# A minibinder against 4-carboxymuconolactone decarboxylase

How do you grip a protein surface where greasy side chains sit right beside charged ones? That is the problem posed by this largely helical site on bacterial 4-carboxymuconolactone decarboxylase. A tyrosine, a methionine and leucines lie among acids, bases and amides, and any polar group that a binder covers gives up some of its water.

Here is the target: MDEKQRYAEGMQVRRAVLGDAHVDRSLENLTPFNEEFQEMITRHAWGDIWTRPGLPRHTRSLITISMLIGMNHAEELKMHLKAARNNGVTRDEIKELLMHSAIYCGIPAANAAFHLAASVWDEIGVESL

And here is our starting minibinder, 79 residues long: RTVREEDLSKSAREELRDFARLLGVSYERAVRRVMVEIQAAFREAPPDATQQEIQNAGFDRYYGKLLRELRRADRRGRR

Predicted starting complex, target first:
Amino acid sequence: MDEKQRYAEGMQVRRAVLGDAHVDRSLENLTPFNEEFQEMITRHAWGDIWTRPGLPRHTRSLITISMLIGMNHAEELKMHLKAARNNGVTRDEIKELLMHSAIYCGIPAANAAFHLAASVWDEIGVESL
Amino acid sequence: RTVREEDLSKSAREELRDFARLLGVSYERAVRRVMVEIQAAFREAPPDATQQEIQNAGFDRYYGKLLRELRRADRRGRR
């Protein structure tokens, strides 16, 4: 696959999953130190993996959130919780994911994720109720 | 009504820098290529579109053209 193709597909998917405002801020914050790494993420995470037809974005979002809970990556977890609605993931589905994670990630991690999810919904989704 | 290079947002400039590196061309050449699509997006934009929205639409247009071109070349190469 051509690297230009990976980047182009990657940027389109990245914006669809994370939202334009998030991607604009991420690009604005690039430095010479990290820009090649961020370009690589765009090509490989977004261009290679998130574009694969074998799982829909909805399912990939749930998988990603679950792994981030287990790995204790709070900033990335917050980002993907914000992105979940763009991927068609509902609050009820997040609740079920969090209940499930208590068994396999441990209750302290699941409890923290419940609080973070509630905080995210206060920030972004209150008027939708 | 036109969109000028000097009016590009910081995020757009960074995306262009990535693109220039990836394409193996100068920043100025990357700007010229993408500005064509930004101008097209501007002409098609609703009256209330922000500058950032127009710039993002221009990149999306360019990505679409690039992907179509690359897919055509790949199909010909496989034959």

Every structure and binding change I describe is a computational prediction, not an observation. The binder meets the target with helices 1 and 3, and each variant is ranked against the best design so far, which I call the parent.

## Helix 1 and the target's Tyr7 and Arg15

Engineered into the parent, the L22Q mutation loosens predicted binding. The binder's Leu22, on helix 1, rests against the target's Tyr7 and Glu39. The variant cannot be placed reliably, so I can only infer that a polar amide makes a poorer cover for the tyrosine ring. We keep leucine.

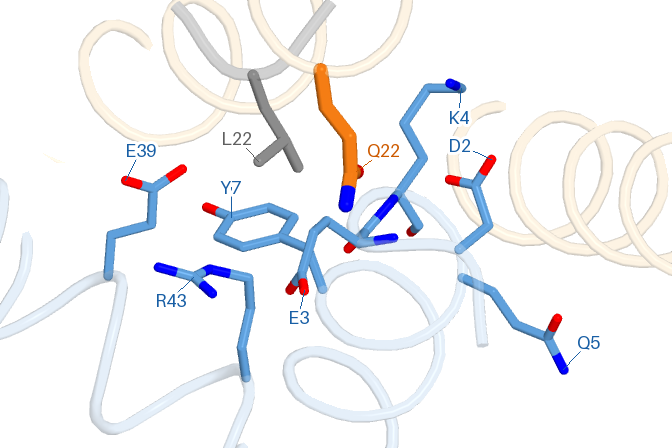
L22Q is overlaid on the parent's pose, with the old side chain gray, the new one orange, and target residues, including Lys4, Tyr7 and Glu39, blue. Here and below, any dashes link polar atoms that lie close in one sampled model; the text counts only contacts that most of the models share.

If E15D is introduced, the computed verdict is impaired binding. The binder's Glu15 lies against the target's Met11 and Leu27 and forms a salt bridge with its Arg15. Aspartate keeps the charge but is a methylene shorter. There is no trustworthy structure to check, but reach probably matters here, and glutamate stays.

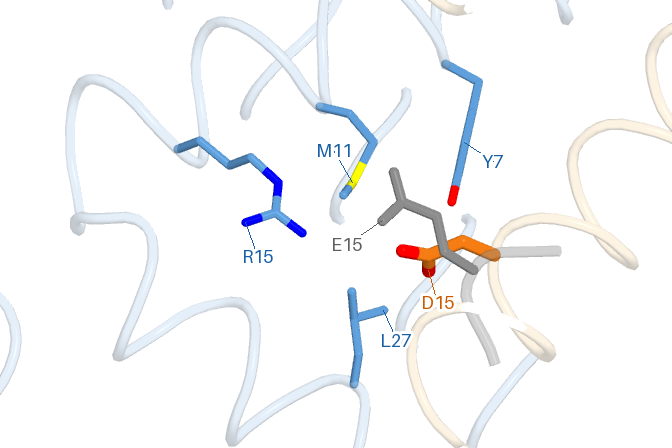
E15D is laid onto the parent's pose beside the target's Met11, Arg15 and Leu27.

## Across helices 1 and 3

The S11A+Y63L variant shows poorer predicted binding, and we set it aside. The parent's Ser11 touches the target's Asp24 and Leu27, while its Tyr63, on helix 3, spreads over the target's Tyr7, Ala8, Met11 and Gln12. Leucine may not fill the space of that broad ring, but the new geometry is uncertain, and losing the serine hydroxyl could also matter.

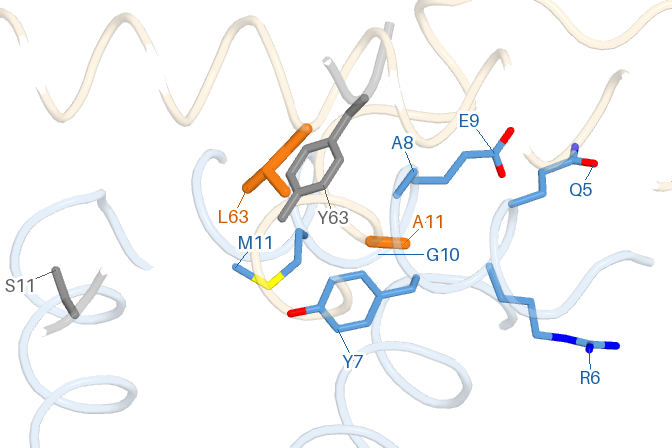
S11A+Y63L is superimposed on the parent's pose, with the target's Tyr7, Ala8 and Met11.

I'd call L22G+L67R a predicted loser for binding. Glycine removes the binder side chain that meets the target's Tyr7, and tends to destabilize helices. Arginine puts a charge where the binder's Leu67 covers the target's Gln5, Ala8 and Glu9. No clear binding mode emerges and either mutation could be responsible, so both leucines remain.

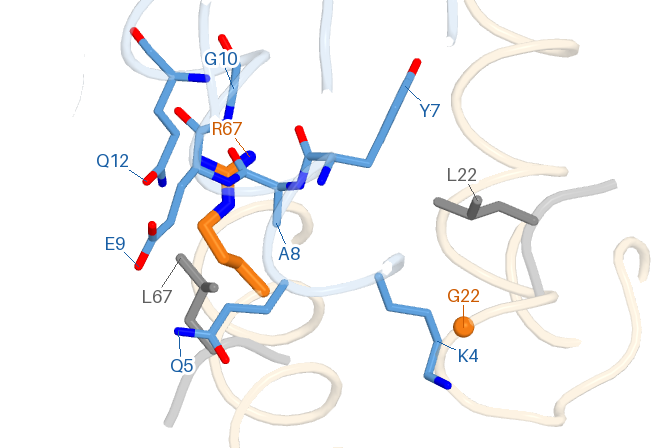
L22G+L67R is shown on the parent's pose near the target's Tyr7, Ala8 and Glu9.

According to the structural model, R21Y+Y63W decreases binding. The binder's Arg21 forms salt bridges with the target's Glu35 and Glu39, which a neutral tyrosine cannot do. Tryptophan, meanwhile, may be too bulky for the spot that the binder's Tyr63 occupies. These are guesses, since the variant has no dependable pose, and the parent stands.

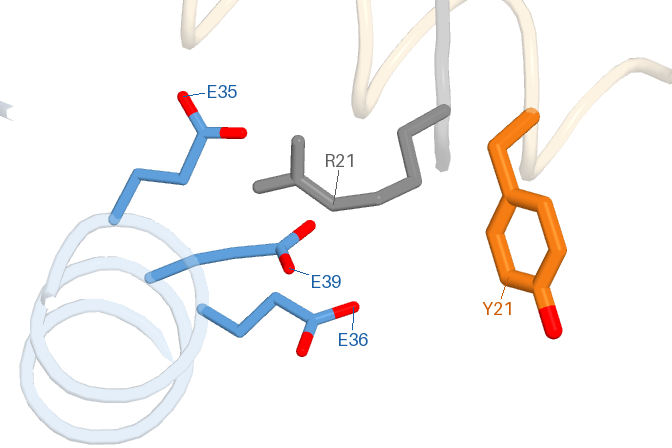
R21Y is overlaid on the parent's pose by the target's Glu35, Glu36 and Glu39.

Let me flag R21E+L70Y: probably looser than the parent, the prediction says. Reversing the charge at binder position 21 would point an acid at the target's Glu35 and Glu39. Tyrosine also replaces the binder's Leu70, which leans on the target's Lys4 and Gln5. Repulsion is a tempting explanation, but the new contacts are unknown and I cannot separate the mutations. Neither is kept.

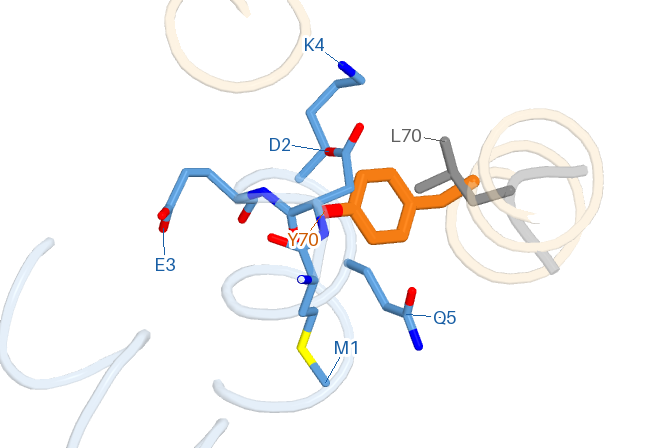
L70Y is laid onto the parent's pose alongside the target's Glu3, Lys4 and Gln5.

Built into the parent alone, L70R weakens modelled binding. The complex is poorly defined, but arginine would bring a positive charge near the target's Lys4, where leucine offers plain hydrocarbon. Together with the tyrosine variant, this suggests that a modest aliphatic side chain suits the spot, and the binder keeps Leu70.

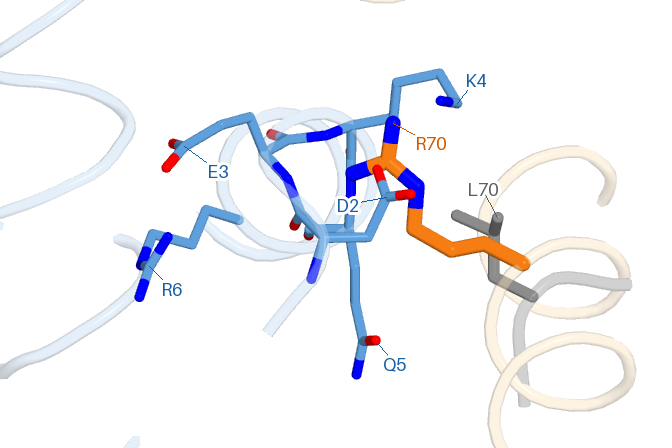
L70R is superimposed on the parent's pose near the target's Lys4, Gln5 and Arg6.

Introduce Q52R+Y63F, and the predicted verdict is impairment. The binder's Gln52 touches the target's Asp24, so you might expect arginine to find a partner there. Phenylalanine keeps the ring of the binder's Tyr63 and loses only its hydroxyl. With no reliable placement, the contacts don't explain this result, and we drop the pair.

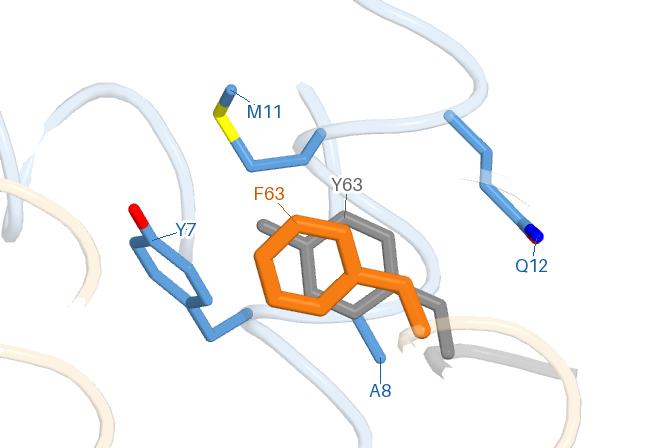
Y63F is shown on the parent's pose against the target's Tyr7, Ala8, Met11 and Gln12.

The F19Y+L22R variant shows weaker computed binding. In the parent, Phe19 and Leu22 both contact the target's Tyr7; where their replacements would sit is unclear. Adding a hydroxyl and a charge may make this patch too polar, consistent with L22Q, although neither mutation is tested alone. The parent is unchanged.

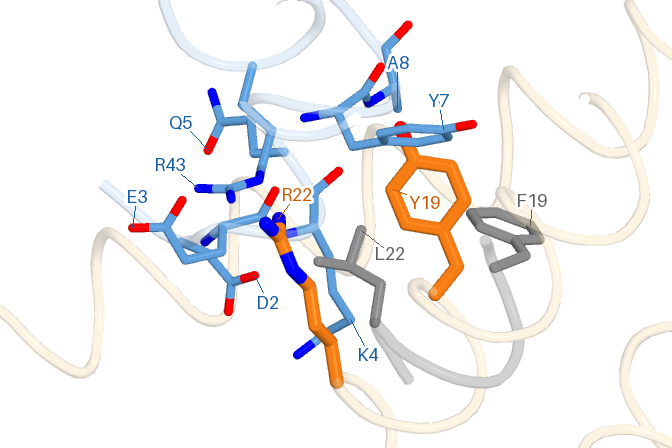
F19Y+L22R is overlaid on the parent's pose around the target's Lys4, Tyr7 and Arg43.

## Around the target's Gln12, Leu27 and Ala8

On the prediction, I'd call G64S a winner for binding. The binder's Gly64, on helix 3, only grazes the target's Gln12, whereas serine forms a hydrogen bond with it. That bond plausibly explains the gain, and replacing a flexible glycine may also steady the helix. This variant becomes the parent.

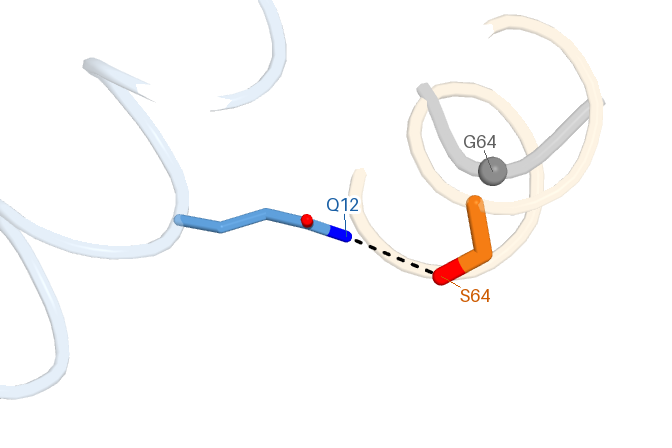
G64S is shown beside the target's Gln12.

According to the model, S11T sharply decreases binding. Threonine adds just a methyl group to the binder's Ser11, near the target's Asp24 and Leu27, yet the variant has no convincing docked arrangement. Perhaps a branch so close to the backbone crowds the interface or strains helix 1. We retain serine.

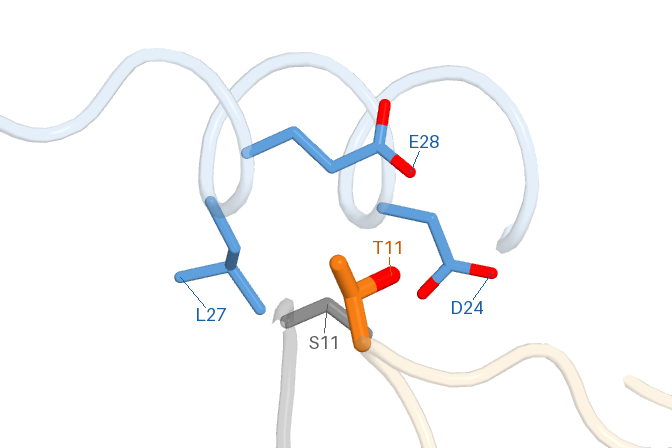
S11T is shown with the target's Asp24, Leu27 and Glu28.

Now I flag L67F, predicted to be far looser than the parent. The binder's Leu67 fits over the target's little Ala8, between its Gln5 and Glu9. I suspect a rigid aromatic ring cannot settle there and holds the helices apart, though the variant's structure is too uncertain to show it. Leucine stays.

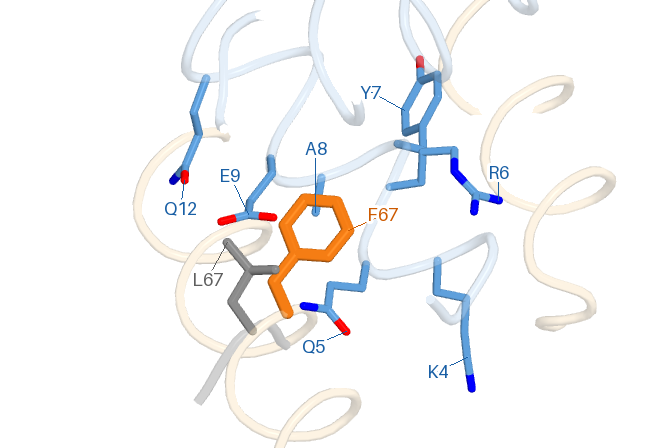
L67F is laid onto the parent's pose over the target's Gln5, Ala8 and Glu9.

## Helix 1 between the target's Tyr7 and Glu35

Engineered into the parent, F19L tightens predicted binding. The binder's Leu19 contacts the target's Tyr7, as phenylalanine does. Nearby, the binder's Leu22 trades the target's Glu39 for its Lys4, and the binder's Asp18 comes close to the like-charged target Glu35. Those contacts don't clearly explain the gain; perhaps the smaller side chain lets the helix settle differently. We carry F19L forward with G64S.

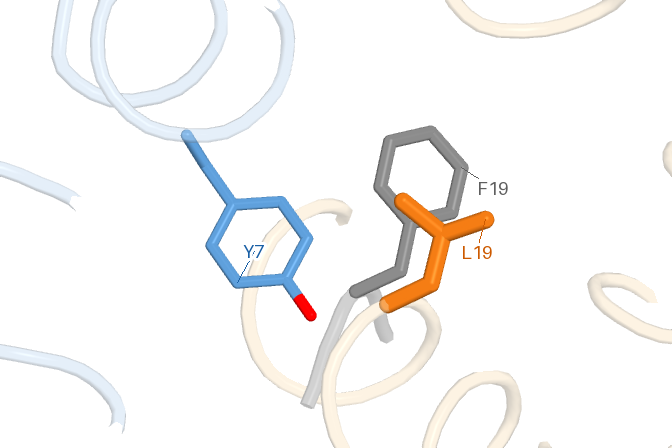
F19L is shown next to the target's Tyr7.

If E14A is introduced, the computed verdict is improved binding. The binder's Glu14 touches the target's Leu27 but holds a negative charge near its Glu35. Alanine keeps the leucine contact and sheds the charge. Elsewhere, the binder's Asp18 moves away from the target's Glu35 and hydrogen bonds to its Tyr7. The binder's Asn56 gains a hydrogen bond to the target's Arg15, while the binder's Ser11 loses touch with target Glu28. Relief of repulsion is my likeliest explanation, perhaps helped by alanine's liking for helices. E14A joins the parent.

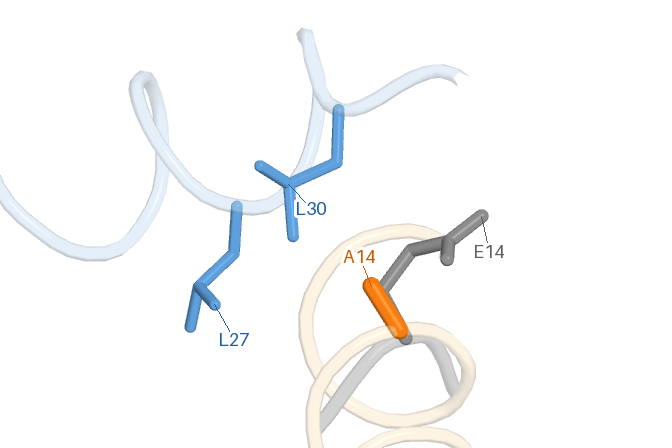
E14A is shown with the target's Leu27 and Leu30.

The D18I+L22V variant shows better predicted binding. The binder's Asp18 hydrogen bonds to the target's Tyr7 but sits near its acidic Glu39. Isoleucine gives up that bond and lies against the target's Tyr7, Glu35 and Glu39. The binder's Val22 still reaches the target's Lys4 and Tyr7, though no longer its Glu3.

The neighbors adjust too. The binder's Ser11 regains target Glu28, while the binder's Leu19 and Leu23 let go of target Tyr7 and Lys4, respectively. I infer that trading a repelled charge for nonpolar contact outweighs the lost hydrogen bond, but the credit belongs to the pair, and both go forward.

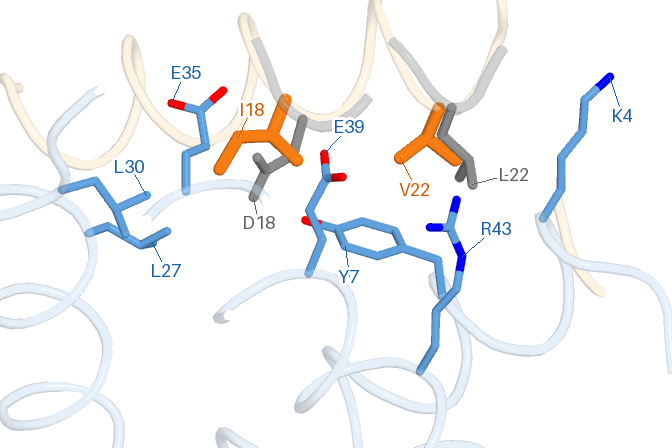
D18I+L22V is shown among the target's Lys4, Tyr7, Glu35 and Glu39.

## Helix 3 and the target's Glu9

I'd call R71Q about neutral for predicted binding. The binder's Arg71 forms a salt bridge with the target's Glu9, while glutamine makes no lasting contact with the target. The ion pair may contribute little because water competes for both charges. With no clear gain, the parent keeps arginine.

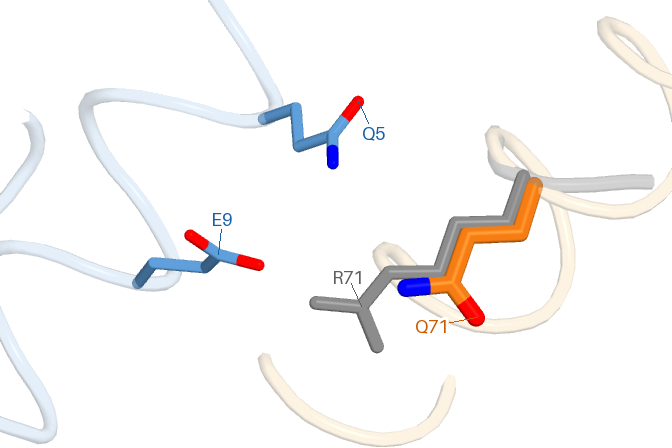
R71Q is shown near the target's Gln5 and Glu9.

## The whole interface

The best design of the series carries E14A+D18I+F19L+L22V+G64S. Its predicted binding ranks far above that of the starting design, and its interface is modelled with confidence.

Here is its sequence: RTVREEDLSKSARAELRILARVLGVSYERAVRRVMVEIQAAFREAPPDATQQEIQNAGFDRYYSKLLRELRRADRRGRR

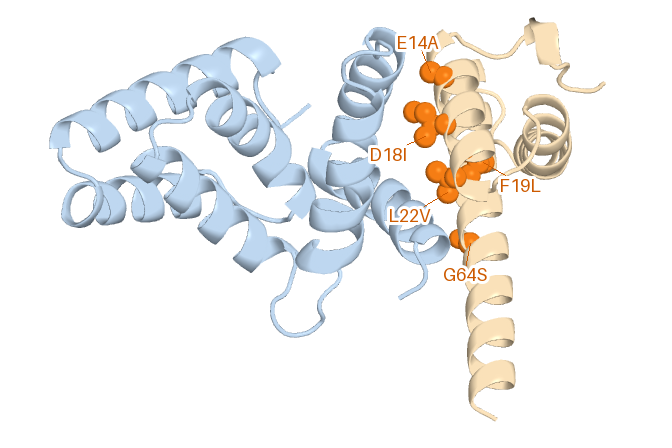
The whole complex shows the target in pale blue and the binder in pale orange, with the side chains of E14A+D18I+F19L+L22V+G64S as orange spheres.

So what does this target want from a binder? On helix 1, the predictions favor aliphatic side chains around the target's Tyr7: isoleucine at 18 and valine at 22 in contact, with leucine nearby at 19. They favor small residues near the target's Leu27, serine at 11 and alanine at 14. The charges to keep have opposite partners, with the binder's Glu15 reaching target Arg15, and the binder's Arg17 and Arg21 facing the acidic patch of target Glu35 and Glu39.

On helix 3, they favor the binder's Tyr63 spread across the target's helix, its Ser64 joining its Asp60 in hydrogen bonding to target Gln12, and leucines at 67 and 70. The charge at binder position 71 appears optional.

What the predictions discourage is an acid facing the target's glutamates, a shorter reach at binder position 15, polarity at 22, a positive charge at 70 and, above all, extra bulk at 11 or 67.